A nanobody against an Oxalobacteraceae transcriptional regulator

The surface this nanobody covers is a small hydrophobic patch with charged edges. Two neighboring helical leucines lie at its center, with an arginine to one side, a glutamate and a lysine to another, and a glycine-rich loop close by. It belongs to a transcriptional regulator from Oxalobacteraceae, and our sequence may be just one domain of that protein.

Here is the target: MYSYKFDFKLPRMETSIEKACRLLGGQTELADKVGVTPQAVQQWVARKSAPAERCLAIEDATGGAVSRFDLRPDIYGQPA

And here is the starting nanobody: EVQLVESGGGLVQAGGSLRLSCVASGIAVSDHDLAWYRQPPGNERDWVATIHGDITIYADSVKGRFTVSRDNAKNTLYLQMNSLEPEDTATYYCWDLNNDIWGQGTLVTVSS

Nothing is measured in a lab: the structures come from a prediction model, whose assessment of the interface decides each outcome. Residues are numbered sequentially along each chain, not by an antibody scheme.

At the start, the binder's CDR2 covers the target's Leu23, Leu24 and the stretch from Thr62 to Ala65. Binder Asp33 in CDR1 forms a salt bridge with target Arg22, and framework Asp60 forms one with target Lys33. Framework Trp47 lies across target Leu24, Gly25, Glu29 and Lys33. Each step mutates the binder and is compared with the baseline, the best design so far.

We begin with Thr50Val + Ile57Met, which is predicted to bind far more weakly. In CDR2, Thr50 touches target Leu23 and hydrogen bonds to its backbone, while Ile57 rests against target Leu24 and Thr62. Valine has no hydroxyl for that bond, and methionine is longer and more flexible than isoleucine. The model cannot place the variant reliably, and either mutation could be responsible.

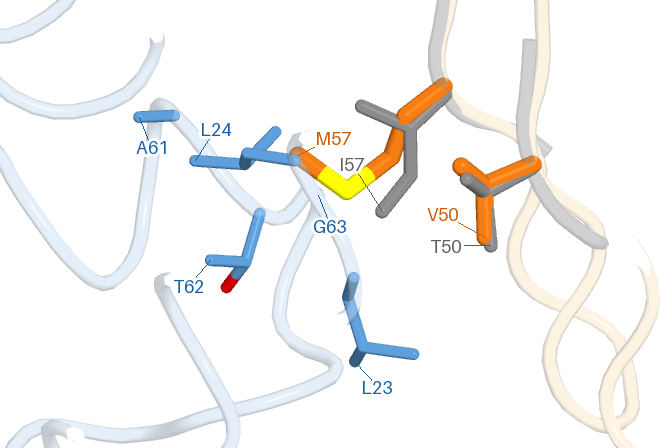
Ile57Met and Thr50Val on the earlier pose near target Leu23, Leu24 and Thr62, with old side chains gray, new ones orange and target residues blue. Here and below, any dashes link polar atoms that lie close in one sampled model; the text follows the consensus of the predictions, so the two can differ.

Next, Ile55Val + Ile57Tyr + Tyr58Asp + Leu97Asp is strongly disfavored by the calculation. Ile55 covers the target loop from Gly63 to Ala65, Tyr58 makes a backbone hydrogen bond to target Lys33, and Leu97 in CDR3 leans on target Arg22. The mutations trim or replace these side chains and put a large ring at position 57. No dependable complex emerges, and we cannot separate their effects.

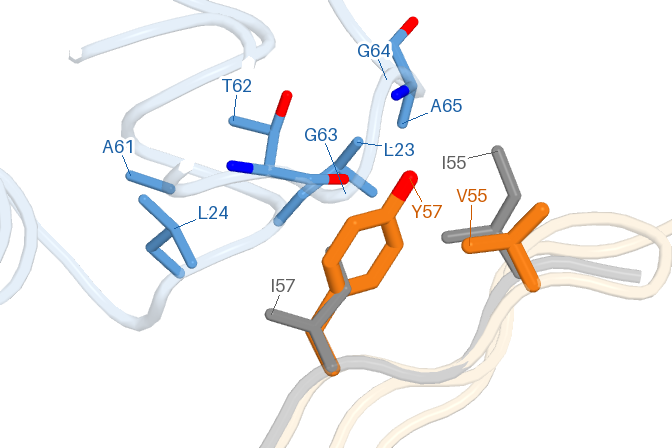
Ile57Tyr and Ile55Val on the earlier pose, with target Leu23, Leu24 and Ala61 through Ala65.

Asp33Glu alone is expected to reduce affinity sharply. The aspartate pairs with target Arg22 while touching Leu23. Glutamate keeps the charge and adds just one methylene, yet the binding mode becomes uncertain. This suggests that the site depends on reach as well as charge.

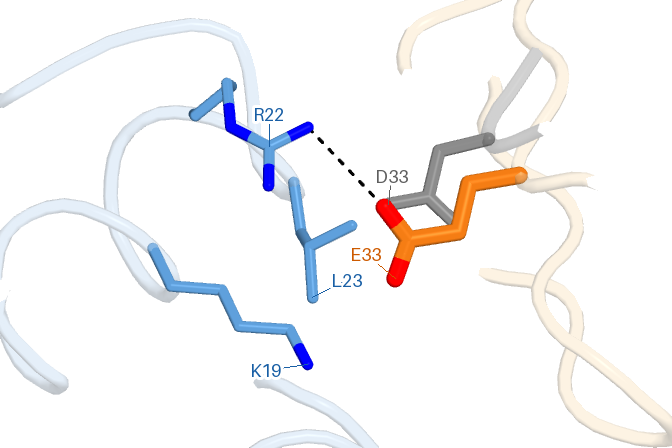
Asp33Glu beside target Lys19, Arg22 and Leu23.

Asp33Ser + Tyr58Met is predicted to impair binding severely. Serine cannot form the salt bridge to target Arg22, and methionine removes the ring at position 58, though it could in principle keep the backbone bond to target Lys33. The lost charge is a plausible cause, but the pair leaves no trustworthy structure to check.

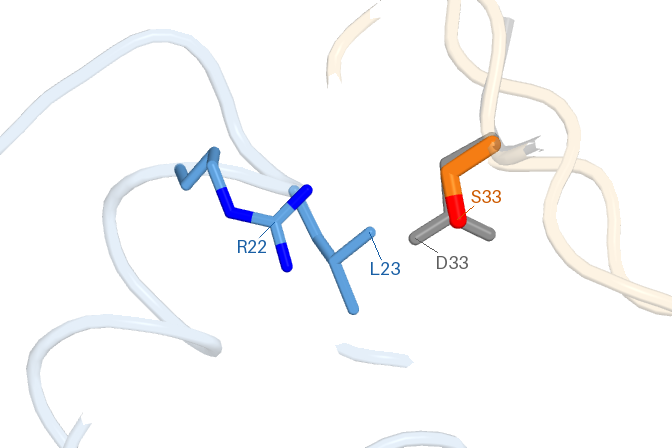
Asp33Ser beside target Arg22 and Leu23.

With Ile57Asp, the design is predicted to bind much more weakly. A hydrocarbon side chain against target Leu24 and Thr62 becomes a carboxylate, and the model no longer settles on a complex. Burying a charge against a leucine costs hydration with little in return, which probably explains the loss.

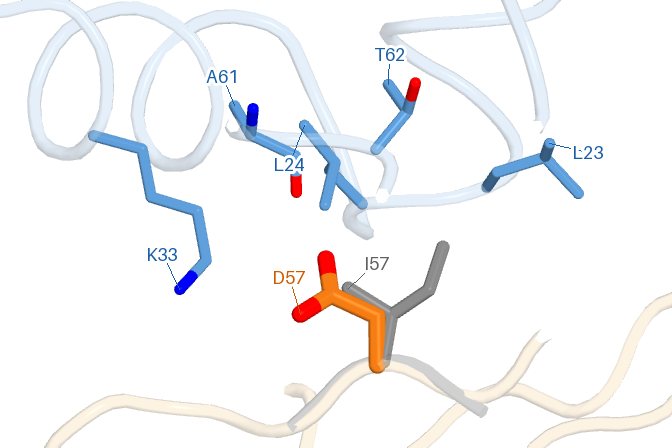
Ile57Asp on the earlier pose, among target Leu23, Leu24, Lys33, Ala61 and Thr62.

Asp54Glu + Asn98Asp is expected to enhance affinity. Neither original residue has a lasting contact with the target, and Glu54 in CDR2 still has none. Asp98 in CDR3, however, forms a salt bridge with target Arg22, and neighboring Leu97 gains contact with target Leu23. The extra acid at that arginine is the likelier contributor, although it is not tested alone. Both mutations enter the baseline.

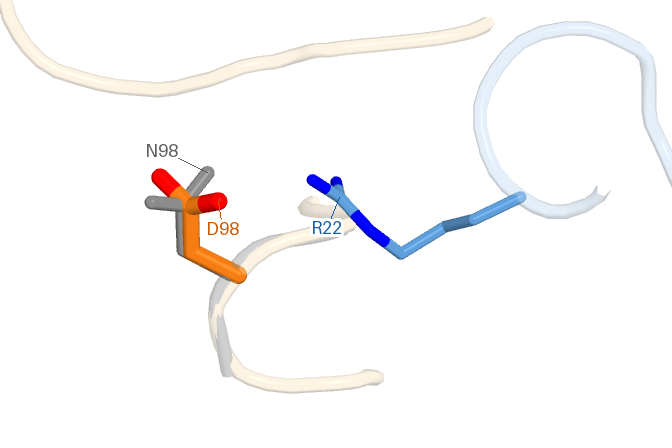
Asn98Asp beside target Arg22.

The calculation heavily disfavors Thr50His + Ile57Thr + Tyr58Lys + Asp98Ser. This step removes the new salt bridge to target Arg22, puts a ring where Thr50 meets the backbone of target Leu23, and makes position 57 smaller and more polar. It also brings a positive charge near target Lys33. Any of these could contribute, and the variant has no reliable placement.

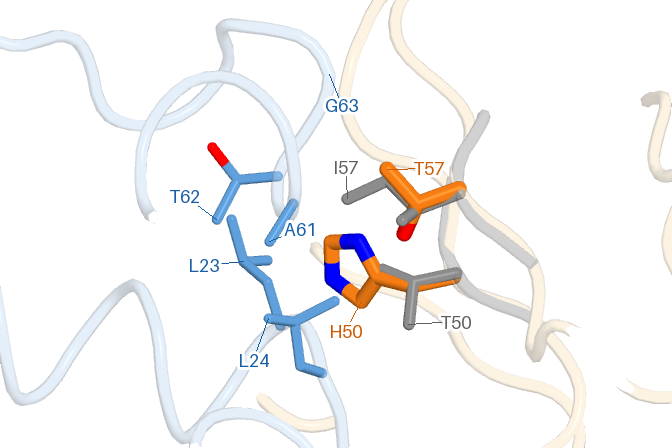
Ile57Thr and Thr50His on the earlier pose, near target Leu23, Leu24 and Ala61 through Gly63.

Ile57Leu is predicted to bind more tightly. Leucine keeps the contacts with target Leu24 and Thr62 and also reaches Leu23, while binder Leu97 gives up its own contact with Leu23. The two isomers are similarly hydrophobic, so the gain probably comes from shape: branching one carbon farther out seems to fit this patch better. Leu57 is carried forward.

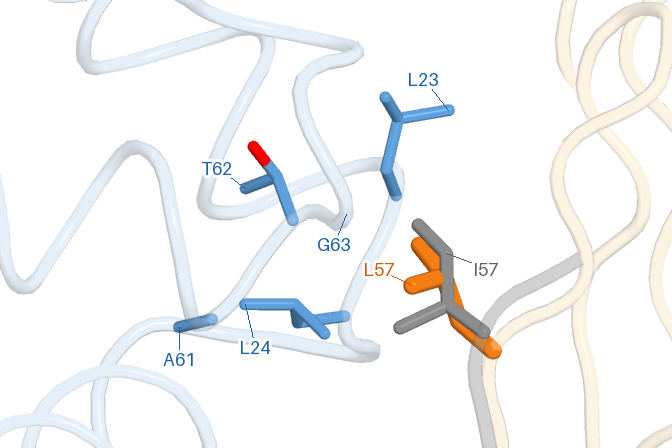
Ile57Leu among target Leu23, Leu24 and Ala61 through Gly63.

For Val29Ile + His52Asp + Ile55Val + Leu57Ile, we expect greatly reduced affinity. Val29 in CDR1 has no regular target contact, but His52 lies against target Leu23 and Ala65, where an aspartate would put charge on a nonpolar surface. The step also shortens the side chain over target Gly63 and Ala65 and undoes the leucine at 57. With the pose unresolved, no single cause can be assigned.

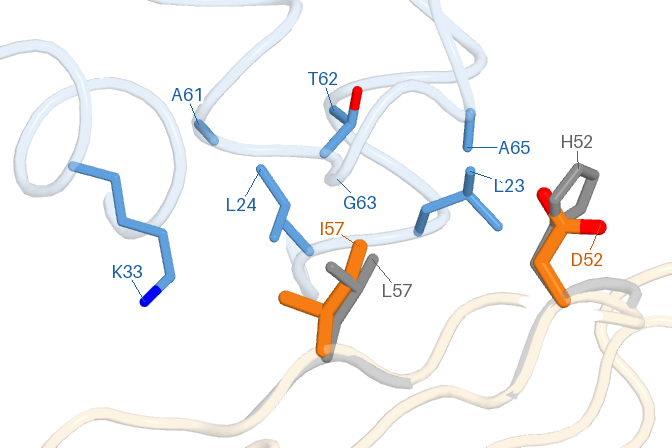
Leu57Ile and His52Asp on the earlier pose, with target residues including Leu23, Leu24, Thr62 and Ala65.

His52Phe + Leu57Gln is predicted to impair binding badly. Both original side chains touch target Leu23. Phenylalanine removes the ring nitrogens at 52, while glutamine brings a polar amide toward target Leu24 and Thr62. The model finds no convincing arrangement, and this step alone cannot say which mutation matters.

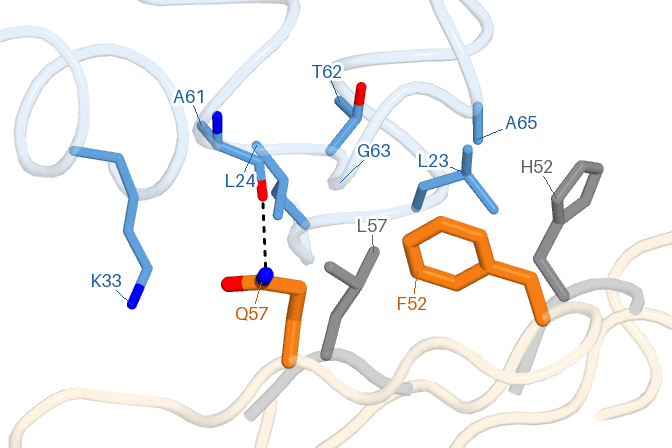
Leu57Gln and His52Phe, with target residues including Leu23, Leu24, Thr62 and Ala65.

Ala28Leu leaves predicted affinity essentially unchanged. This CDR1 position makes no sustained contact with the target before or after, so the larger side chain apparently has nothing to grip. The baseline keeps alanine.

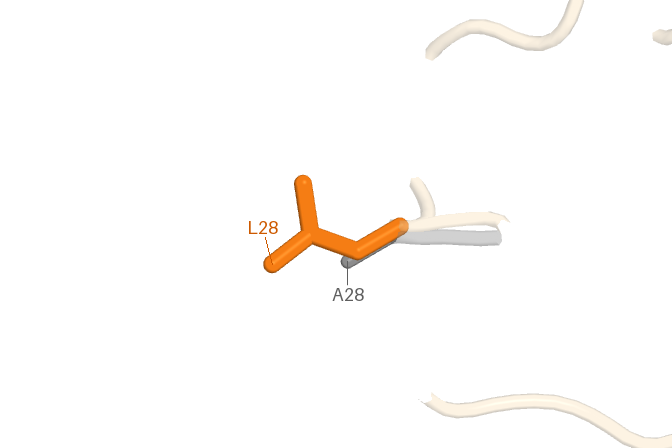
Ala28Leu, with no target residue close enough to be drawn.

His52Phe on its own is predicted to bind far more weakly. Histidine's neighbors, target Leu23 and Ala65, might seem to welcome a more hydrophobic ring, yet this mutation is enough to leave the complex ill-defined. Histidine's smaller size or its polarity may matter; the contacts do not tell us which.

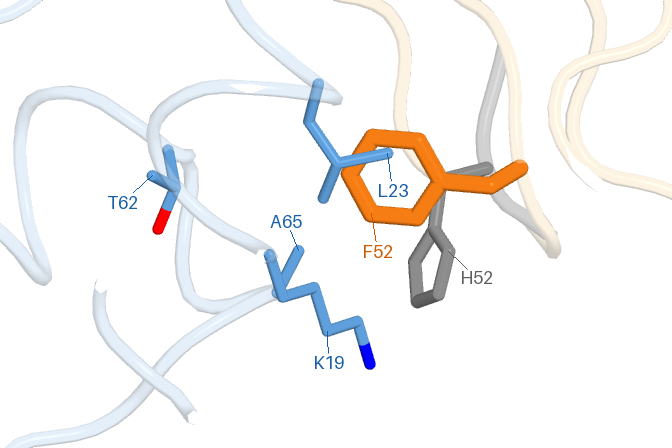
His52Phe on the earlier pose, near target Lys19, Leu23, Thr62 and Ala65.

Thr50Gln + His52Asp + Ala59Pro + Asp98Lys is strongly disfavored in the prediction. It replaces Thr50 and His52, which both rest on target Leu23, and constrains the backbone at Ala59, which only grazes target Glu29. It also turns an acidic partner of target Arg22 into a like charge. No credible pose remains to distinguish these liabilities.

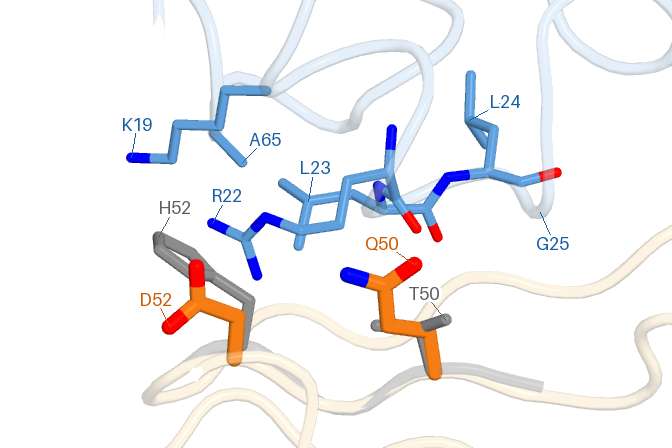
His52Asp and Thr50Gln on the earlier pose, with target Lys19, Arg22 through Gly25, and Ala65.

His32Glu + Gly53Glu + Ala59Thr + Asp100Asn is predicted to improve binding. In CDR1, where His32 had no persistent partner, Glu32 forms a salt bridge with target Lys9. In CDR2, Thr59 turns alanine's glancing contact with target Glu29 into a hydrogen bond, as its hydroxyl would allow. Binder Asp98 also gains a backbone hydrogen bond to target Arg12, while positions 53 and 100 still make no steady contact. The new polar links around the rim plausibly explain the gain, but no mutation is isolated. All four join the baseline.

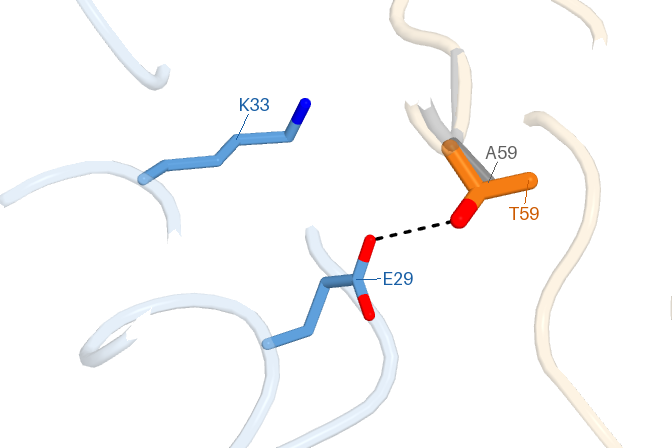
Ala59Thr near target Glu29 and Lys33, with the old binder laid onto the new pose.

Leu97Arg is expected to reduce affinity greatly. In the current baseline, Leu97 makes a backbone hydrogen bond to target Arg12. Arginine has the same backbone atoms, yet the model loses a clear placement. A long positive side chain near target Arg12 and Arg22 would likely be repelled.

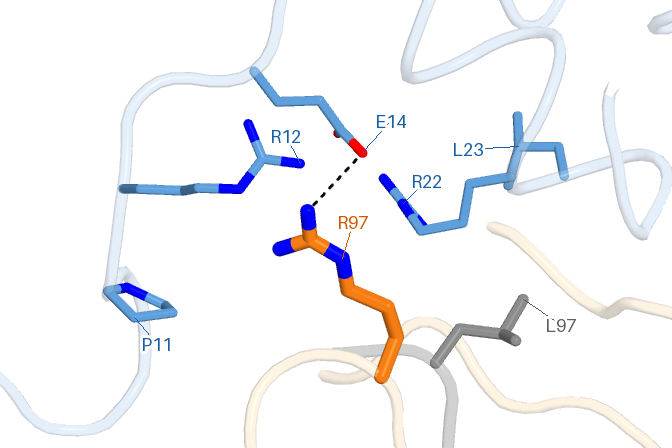
Leu97Arg among target Pro11, Arg12, Glu14, Arg22 and Leu23.

A large predicted impairment of binding follows from Asp33Gly + Tyr58Phe. Glycine removes the side chain that pairs with target Arg22 and touches Leu23, whereas phenylalanine removes only a hydroxyl from a residue that meets target Lys33 through its backbone. The pose is again uncertain. Given the result with Asp33Glu, position 33 is the stronger suspect, though not a proven one.

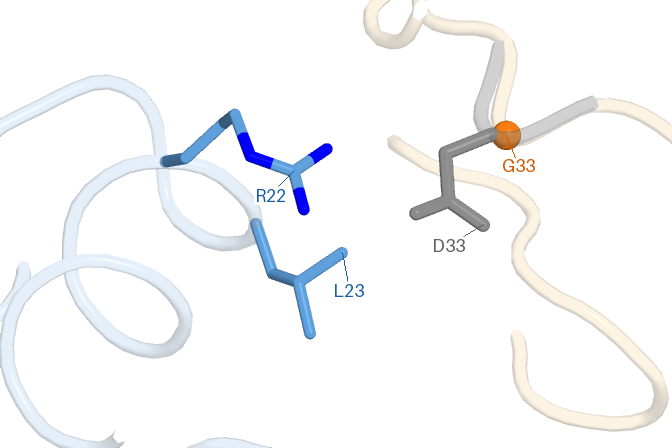
Asp33Gly beside target Arg22 and Leu23.

Tyr58His is predicted to bind more weakly. The backbone hydrogen bond to target Lys33 survives, but over in CDR3, Asp98 loses its salt bridge to target Arg22 and its backbone bond to Arg12. The local contacts do not explain this distant effect; perhaps the smaller ring lets the binder shift. Tyrosine stays.

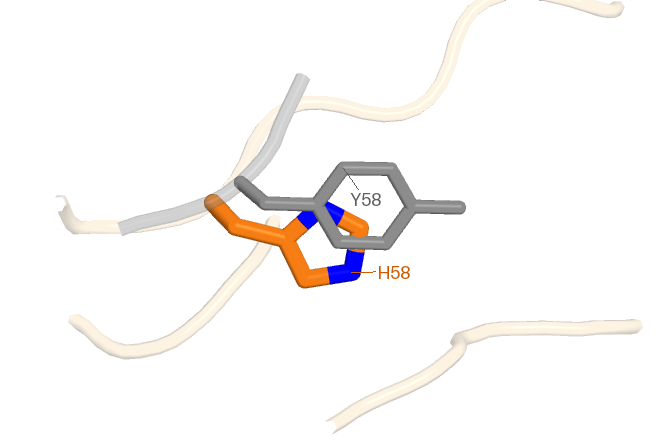
Tyr58His, with no target residue close enough to be drawn.

The best design overall therefore carries His32Glu + Gly53Glu + Asp54Glu + Ile57Leu + Ala59Thr + Asn98Asp + Asp100Asn. It is predicted to bind far more tightly than the start, with a confidently modelled interface.

Its sequence is: EVQLVESGGGLVQAGGSLRLSCVASGIAVSDEDLAWYRQPPGNERDWVATIHEEITLYTDSVKGRFTVSRDNAKNTLYLQMNSLEPEDTATYYCWDLDNNIWGQGTLVTVSS

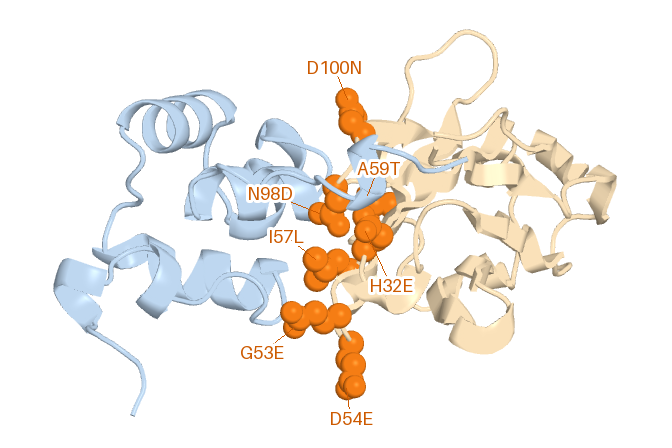
The final complex, with the target pale blue, the binder pale orange and side chains that differ from the start as orange spheres.

So what does this target want? At the center, the predictions favor a closely fitted cover for target Leu23 and Leu24: leucine at binder position 57, histidine at 52, and threonine at 50 bonding to the target backbone. Ile55 covers the adjoining loop, although it and Thr50 are only ever changed alongside other residues. Trp47 and Asp60 hold the side around target Lys33 and are never varied.

Around the rim, the predictions favor complementary polar groups. Binder Asp33 pairs with target Arg22, Asp98 with both Arg12 and Arg22 in the final model, and Glu32 with Lys9. Thr59 bonds to target Glu29, and tyrosine is preferred to histidine at binder position 58. The changes the calculations advise against are a charge at 57, phenylalanine at 52, a longer acid at 33, and a positive side chain at 97, beside the target's arginines.